# Swapping side chains in a nanobody against a DUF1801 protein

The target is a DUF1801 domain-containing protein from Micrococcales: MSGTTGPGDHAADDAGSAASWRDRRREAAAAHAEALAARQRAEAARARALIEEFLDGVRAGGPAPVPLHVRSYDGRARYRTPLQGWYLRRDETVGIDTDGAFYVLTAPGSLAARFRGVQPTPQDPPLVIGAGGKDGESIDLADALRRVLTGEV

The starting nanobody, numbered sequentially rather than by an antibody scheme, is: EVQLVESGGGLVQPGGSLTLSCAASGFTFSRNTMAWYRQAPGKKRELVAGIGILGGTKYMDSVKGRFTISRDNAKNSVYLQMNSLRAEDTAVYYCATSSTENKGLSSLGELDLWGQGTLVTVSS

This is the structural model for those sequences.
């Protein structure tokens, strides 16, 4: 429901009070949005710093990158991508390319994908990687990267 | 209430070895880059070695091949193994980290939390 009234609806002290309430609501919403945006920027900066250290490690003698594939949601098909990099989970549902871009490596099944491959779009890396399924198992990005770098995956 | 407590300093002859330890508490150790700095009398504090949250290391040129930094996340500890010590290594050695988690090795010049230091004297 949109109860927004324009500034021209002023009539009496009640109209002035309504305008004062809208101003306070807009200020509170703007402050909340800015706080959320600042938190998101800080978390993204932390995730990118982890990935940069990971890239330094693999370039200094860590595991070589491999071709990344996208799996269908039911797990029955794998699709080519142009990406090289590292899987961050054993089920191969997320990965990092050689430039440090983060990808979700699952997609709906598709005949076109089977023949032409897929071009995944990079996503902002999270500090915590959720389970790809219903069980809710999560892993910190730092732990996933460390396991790949040391070969413990 | 972050605490960094160095130990292992002492008097040693040139060519000798020492192991410094830093016990950490009050923060999530595994998410923090750790470093050793040193300061000789009349000189600026300088980075000796750093170790990142993923285990990457960085060393000042004069200690490469002689010093090894390591960490044990289960013990919340960072170590500096110092071999082939020289008189120039005489200094107070400080353990350092950042008040902000998840900073990589590029942040070693920005660490803002320090221990009280442990004295290493290399003297013939």
């Amino acid at each position: 429901m949109s109860g927004t009234t324009g500034p021209g609806d002023h009539a009496a002290d009640d109209a002035g009070s309504a305008a004062s309430w809208r101003d306070r609501r807009r200020e509170a919403a703007a402050a909340h949005a800015e706080a959320l945006a600042a938190r998101q920027r800080a978390e993204a900066a932390r995730a990118r710093a982890l990935i940069e250290e990971f890239l330094d490690g693999v370039r200094a003698g860590g595991p070589a990158p491999v071709p990344l594939h996208v799996r269908s949601y039911d797990g029955r098909a794998r699709y080519r991508t142009p990406l090289q990099g590292w899987y961050l989970r054993r089920d191969e549902t997320v990965g990092i390319d050689t430039d440090g871009a983060f990808y979700v490596l699952t997609a709906p099944g598709s005949l076109a994908a089977r023949f032409r491959g897929v071009q995944p779009t990079p996503q902002d890396p999270p500090l915590v990687i959720g389970a790809g399924g219903k069980d809710g198992e999560s892993i910190d990005l730092a732990d996933a990267l460390r396991r790949v770098l040391t070969g413990e995956v | 209430e972050v605490q960094l407590v160095e130990s292992g300093g002492g008097l040693v002859q040139p060519g000798g070895s020492l192991t410094l330890s830093c016990a950490a508490s009050g923060f999530t150790f595994s998410r923090n880059t750790m470093a050793w700095y040193r300061q000789a009398p009349g000189k600026k504090r300088e980075l000796v070695a750093g170790i990142g949250i993923l285990g990457g290391t960085k060393y000042m040129d004069s200690v490469k091949g002689r010093f090894t930094i390591s960490r044990d996340n289960a013990k919340n500890s960072v170590y500096l193994q110092m071999n082939s010590l020289r008189a120039e290594d005489t200094a107070v050695y400080y353990c350092a980290t950042s008040s902000t988690e998840n900073k990589g090795l590029s942040s070693l010049g920005e660490l803002d939390l320090w221990g009280q230091g442990t004295l290493v004297t290399v003297s013939s």

Every structure and outcome here comes from computation, and none has been measured in the laboratory.

## 1. L54M + E101W + N102V

How would L54M + E101W + N102V change the binder's engagement with the target? They weaken predicted engagement. In the starting design, our template, L54 of CDR2 nestles among target residues E53, F54, A142, L145 and R146, while E101 and N102 of CDR3 lie by target R46. The variant cannot be placed reliably, and we cannot tell which swap is responsible.

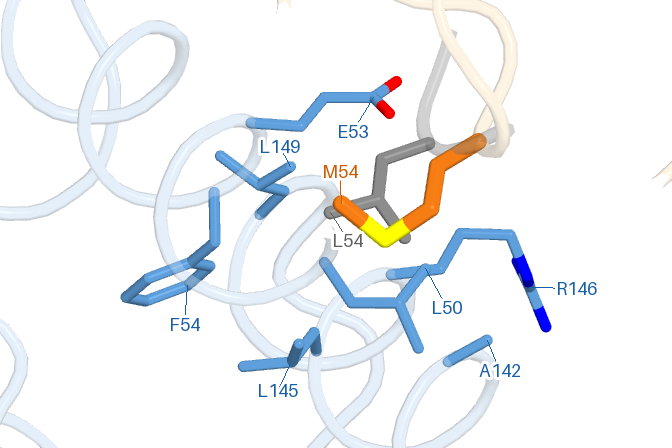
L54M, with the old side chain gray, the new one orange, and target residues including F54, L145 and R146 blue. Each close-up shows one of several predicted models, with close polar atoms joined by dashes; the text goes by what most predictions agree on, which may be fewer bonds.

## 2. I53Y + L54F + G104K

Does I53Y + L54F + G104K improve binding, or is it a liability? It's a predicted liability, with no dependable binding arrangement. The template's I53 rests against target L50, and G104 only grazes target A49 and E53. Two adjacent aromatic rings may crowd a surface that accommodates isoleucine and leucine, though the lysine could also matter.

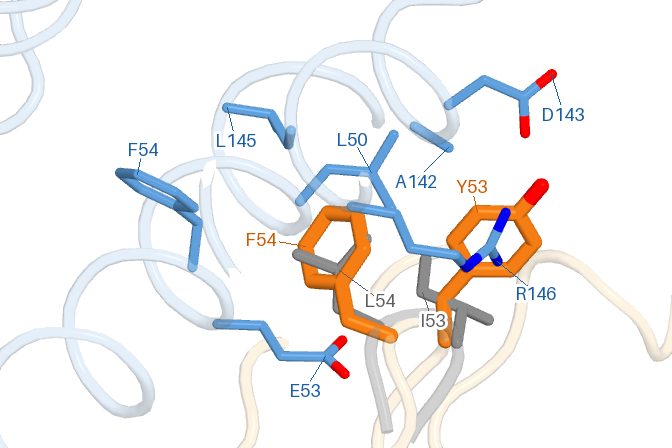
I53Y and L54F beside target L50, E53, F54 and R146.

## 3. L54H

What, briefly, does L54H do to binding? It impairs it in the model, which no longer settles on a position for the binder. This time the swap stands alone. Leucine occupies a largely hydrophobic patch around target F54, A142 and L145, where histidine's flat, polar ring is probably a poor substitute.

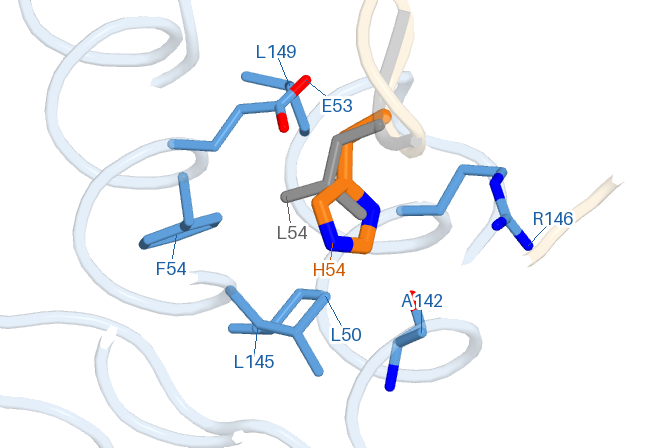
L54H overlaid on the template's pose, with target L50, F54, A142 and L145.

## 4. I53H

How would I53H alter engagement? It is predicted to weaken it, and the binder's placement becomes uncertain. Isoleucine's hydrogen bonds to target E53 and R146 use its backbone, which histidine also has. The likelier trouble is therefore the side chain, exchanging aliphatic contact with target L50 for a polar ring.

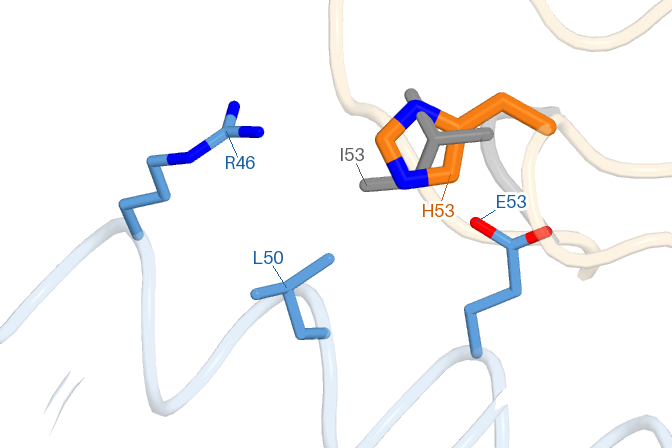
I53H with target R46, L50 and E53.

## 5. G56Y

Is G56Y a help or a liability? Neither; predicted binding is about the same. Glycine only skims target E53, whereas tyrosine hydrogen-bonds to it through the backbone and leans on target G57. CDR3 also gains contacts with target A49, E52 and D56. Why these additions bring no benefit is unclear, and the template keeps its glycine.

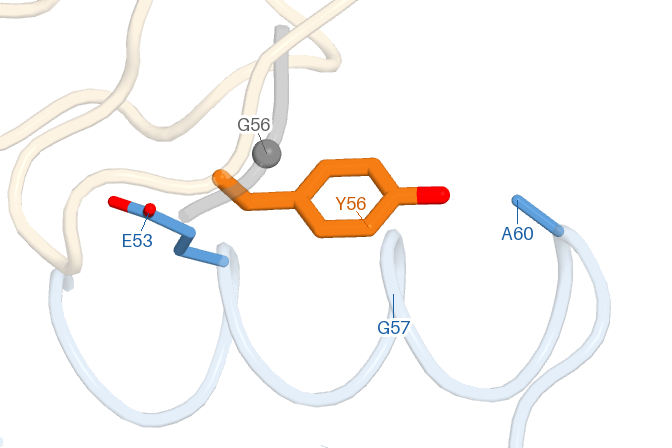
G56Y near target E53, G57 and A60.

## 6. R31S

And R31S, what does that do to binding? Essentially nothing, by the calculation. CDR1 gives up its salt bridge to target D140, and the serine just brushes target R46. That bridge appears dispensable, perhaps because water competes well for the charges. The template stays as it is.

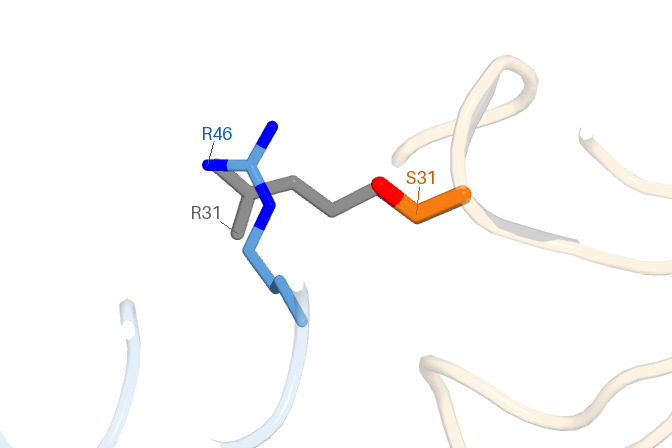
R31S near target R46, with the template overlaid on the variant's pose.

## 7. G52H + L54M + G55V

How does engagement respond to G52H + L54M + G55V? It weakens in the prediction, and no trustworthy complex emerges. Both binder glycines sit at the edge of target E53, so added side chains might crowd it or strain the loop. L54M has now appeared in two poorer variants, but never alone, so its share is unknown.

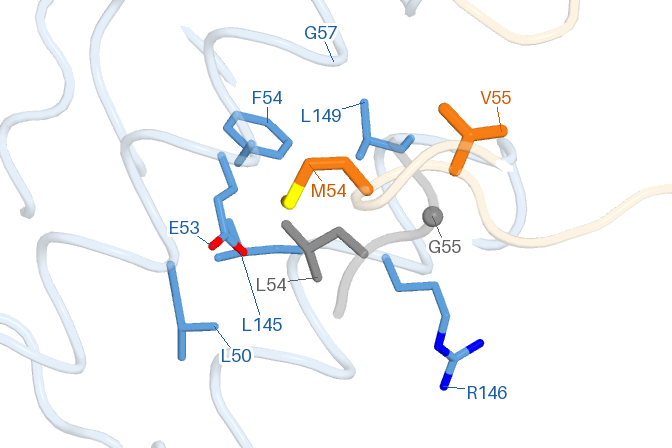
L54M and G55V with target E53, F54, G57 and L149.

## 8. L54W + N102L + L105N

Does L54W + N102L + L105N help binding or hurt it? It is expected to hurt, leaving the binder without a well-defined position. Tryptophan may be too large for leucine's place between target F54 and L145. However, the CDR3 swaps also change residues beside target R46 and E53, so size is only one candidate explanation.

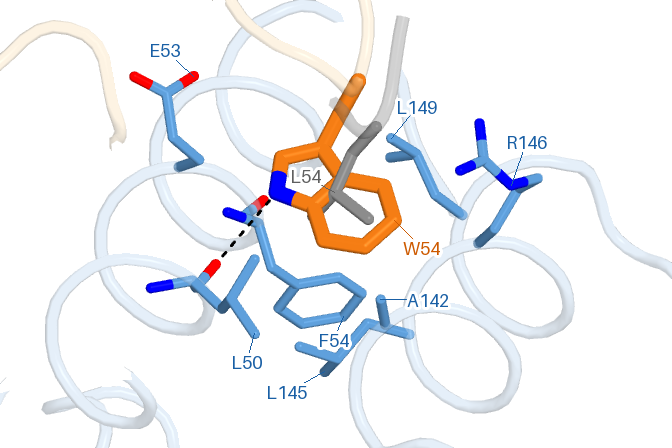
L54W among target L50, F54, L145 and L149.

## 9. G56V

In short, what does G56V mean for binding? A large predicted improvement, and this variant becomes the template. Where glycine hardly reached the target, valine makes a backbone hydrogen bond to E53 and fits against E53, D56 and G57 on the target helix. Binder L105 now meets target E53 too.

Target G57 has no side chain, which plausibly leaves a shallow hollow. A short, branched valine may fill it more snugly than tyrosine does.

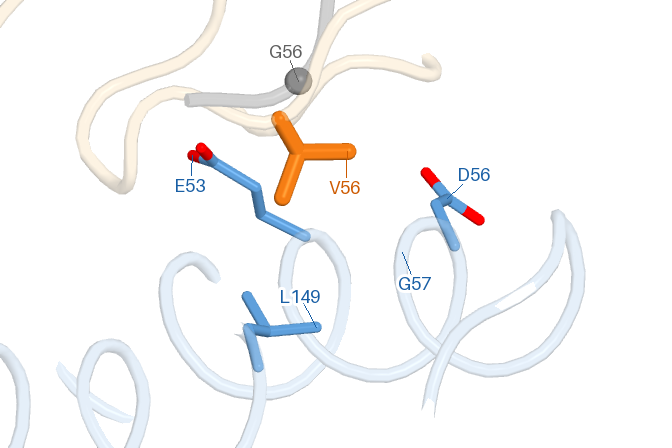
G56V with target E53, D56, G57 and L149.

## 10. L54H + G104S + L105F

How would L54H + G104S + L105F change engagement? They greatly weaken it in the model, and the binder sits differently. The template's L54 is surrounded by target L50, E53, F54, A142, L145 and L149. Histidine instead contacts target A64 and hydrogen-bonds to the backbone of target G62. Binder residue 105 moves from target E53 to R59, and S104 finds no lasting partner. Leaving the hydrophobic patch probably costs more than these contacts return.

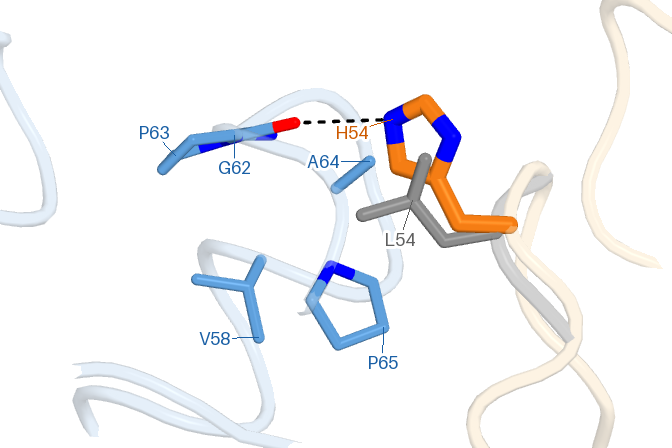
L54H near target G62, P63 and A64, with the template overlaid on the variant's pose.

## 11. I53L + G55L + G104Y

Is I53L + G55L + G104Y an asset or a liability? Neither; it's predicted to be neutral and is not kept. L53 preserves the contact with target L50, and both new leucines retain backbone hydrogen bonds to target E53. Y104 spreads over target R48, A49 and E52, and binder R31 reaches target R46, but L105 loses target E53. Gains and losses may cancel.

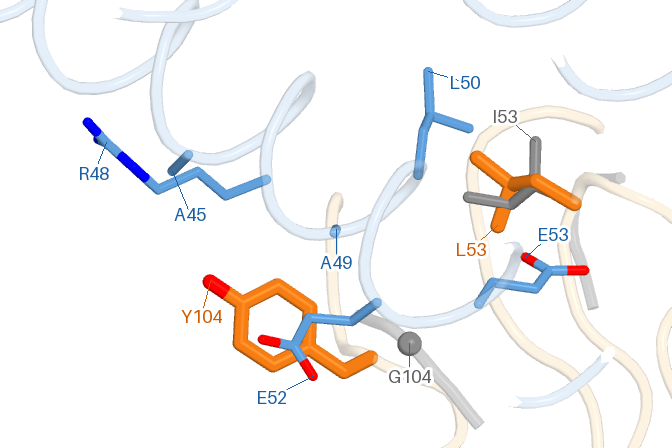
I53L and G104Y with target R48, A49, L50 and E52.

## 12. I53F

What about I53F and binding? The prediction is that it suffers. Phenylalanine keeps isoleucine's contacts and adds target A49 and a backbone hydrogen bond to target R46, while binder L105 leaves target E53. The previous variant tolerates that same loss, so the contacts don't fully explain this decline. Together with I53H, it suggests that rings suit this position poorly.

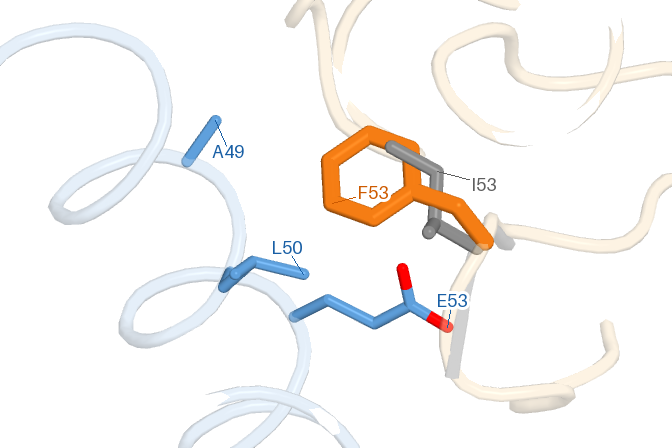
I53F beside target A49, L50 and E53.

## 13. G104Y

How would G104Y alone affect engagement? It leaves predicted engagement about where it was, and the template stands. Glycine merely grazes target A49; tyrosine lies along target E52, E53 and D56 and hydrogen-bonds to D56. Binder L105 again loses target E53, so the two neighbors may be trading one contact for another.

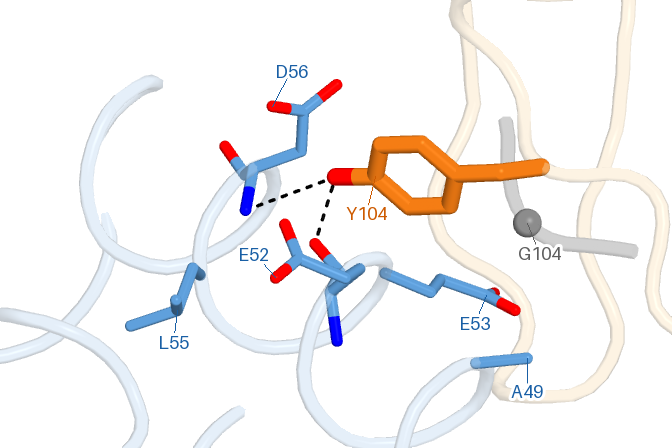
G104Y with target A49, E52, E53 and D56.

## 14. L54D + G55Y + L105W

Does L54D + G55Y + L105W improve binding, or work against it? It's a severe predicted liability, and the complex cannot be modelled with confidence. Aspartate would bring a charge into leucine's hydrophobic surroundings, where shedding water is costly. The two large rings, replacing residues that contact target E53, could add to the damage.

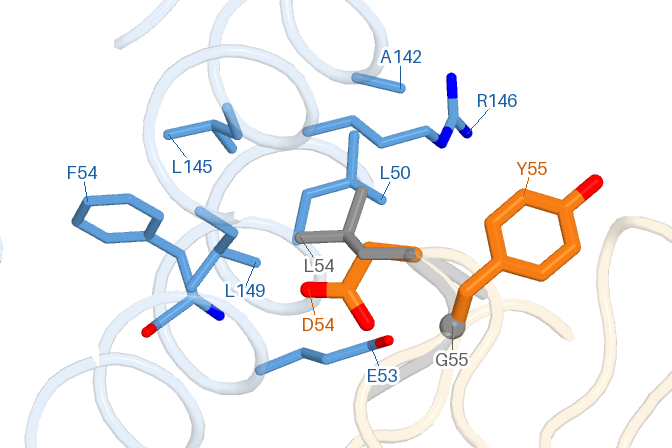
L54D and G55Y overlaid on the template's pose, with target E53, F54 and L145.

## 15. G104M

Briefly, does G104M affect binding? Not appreciably in the model, so glycine stays. Methionine settles against target A49 and E52, and binder L105 once more lets go of target E53. As with tyrosine, a larger side chain here seems to redistribute contact without strengthening the interface.

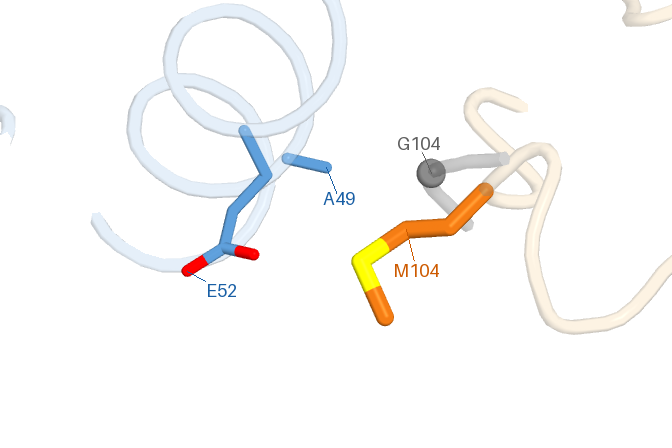
G104M beside target A49 and E52.

## 16. R31Q + I53R + L54W

What happens to engagement with R31Q + I53R + L54W? It is predicted to fall sharply, with no reliable placement. R31 has no stable target partner in this template, so suspicion falls on CDR2. Arginine brings charge to the contact with target L50, and tryptophan brings bulk to the adjoining patch, though neither is tested alone.

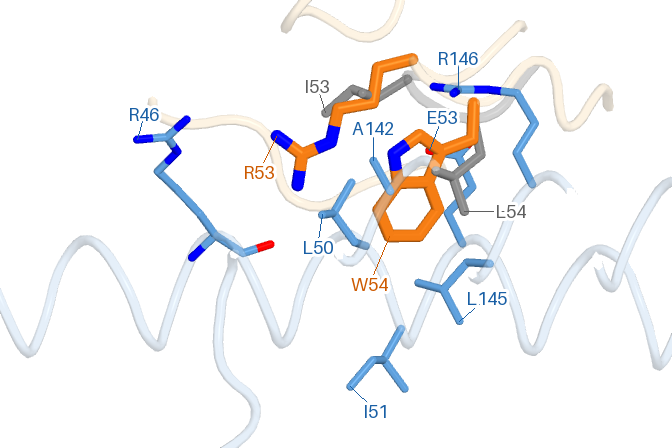
I53R and L54W overlaid on the template's pose, with target R46, L50 and R146.

## 17. V56K

Is V56K an improvement or a liability? It's a major liability in the prediction. Lysine forms a salt bridge with target D56 but gives up valine's close fit. Binder residues 53, 54 and 56 all lose their backbone hydrogen bonds to target E53, and L54 slips away from target A142. New contacts elsewhere, including a bridge from binder R31 to target D143, apparently cannot compensate for a loosened CDR2.

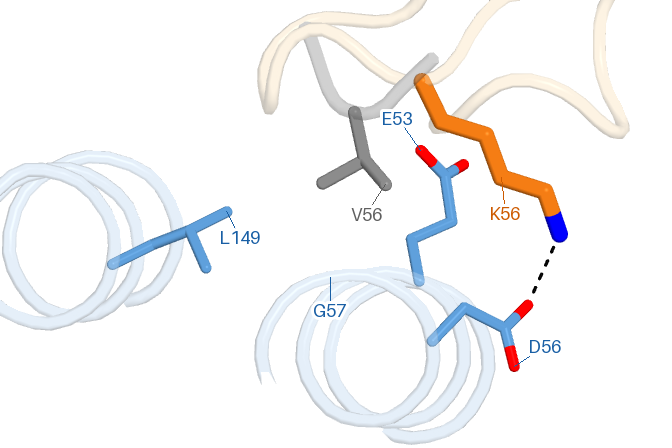
V56K with target E53, D56, G57 and L149.

## 18. T33L + T100S + K103L

What does T33L + T100S + K103L do to binding? It improves predicted binding, and all three swaps enter the template. Positions 33 and 100 have no persistent target contact before or after, and 103 only brushes target A49.

The differences lie elsewhere: binder K58 forms a salt bridge with target D56, S106 hydrogen-bonds to target E52, and N102 shifts from target R46 to A45. The swaps may reshape the loops, but none can be credited individually.

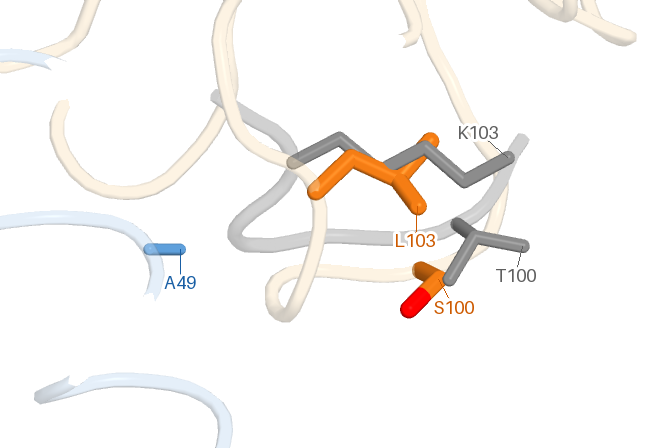
T100S and K103L with target A49.

## What this target wants from a binder

The best design carries T33L + G56V + T100S + K103L. Its interface is confidently modelled, and it is predicted to bind far better than the start: EVQLVESGGGLVQPGGSLTLSCAASGFTFSRNLMAWYRQAPGKKRELVAGIGILGVTKYMDSVKGRFTISRDNAKNSVYLQMNSLRAEDTAVYYCATSSSENLGLSSLGELDLWGQGTLVTVSS

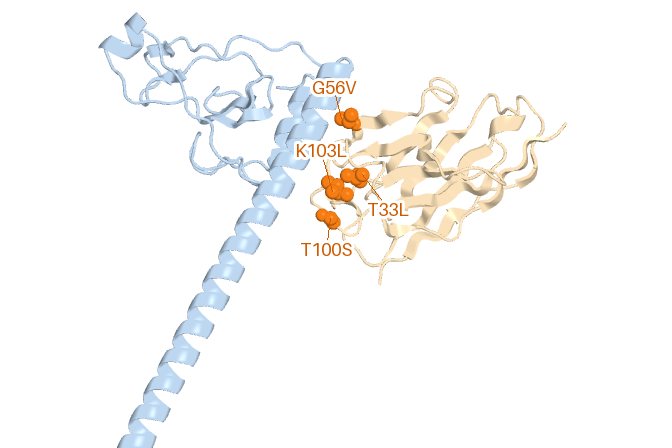
The whole final complex, with the target pale blue, the binder pale orange and side chains that differ from the start as orange spheres.

The predictions favor an interface carried by CDR2, with the backbone of binder residues 53 to 56 hydrogen-bonded to target E53. Position 53 prefers an aliphatic side chain against target L50: isoleucine, or apparently leucine. Position 54 favors leucine in the hydrophobic patch around target F54, L145 and L149; every variant replacing it fares worse, although only histidine is tested alone. Position 56 favors compact valine over target G57.

Around that core, the best model pairs binder K58 with target D56, E101 with target R46, and S106 with target E52. Enlarging binder position 104 offers no predicted gain by itself. The predictions argue against rings at binder position 53, replacing leucine at 54, and trading valine's fit at 56 for a lysine salt bridge.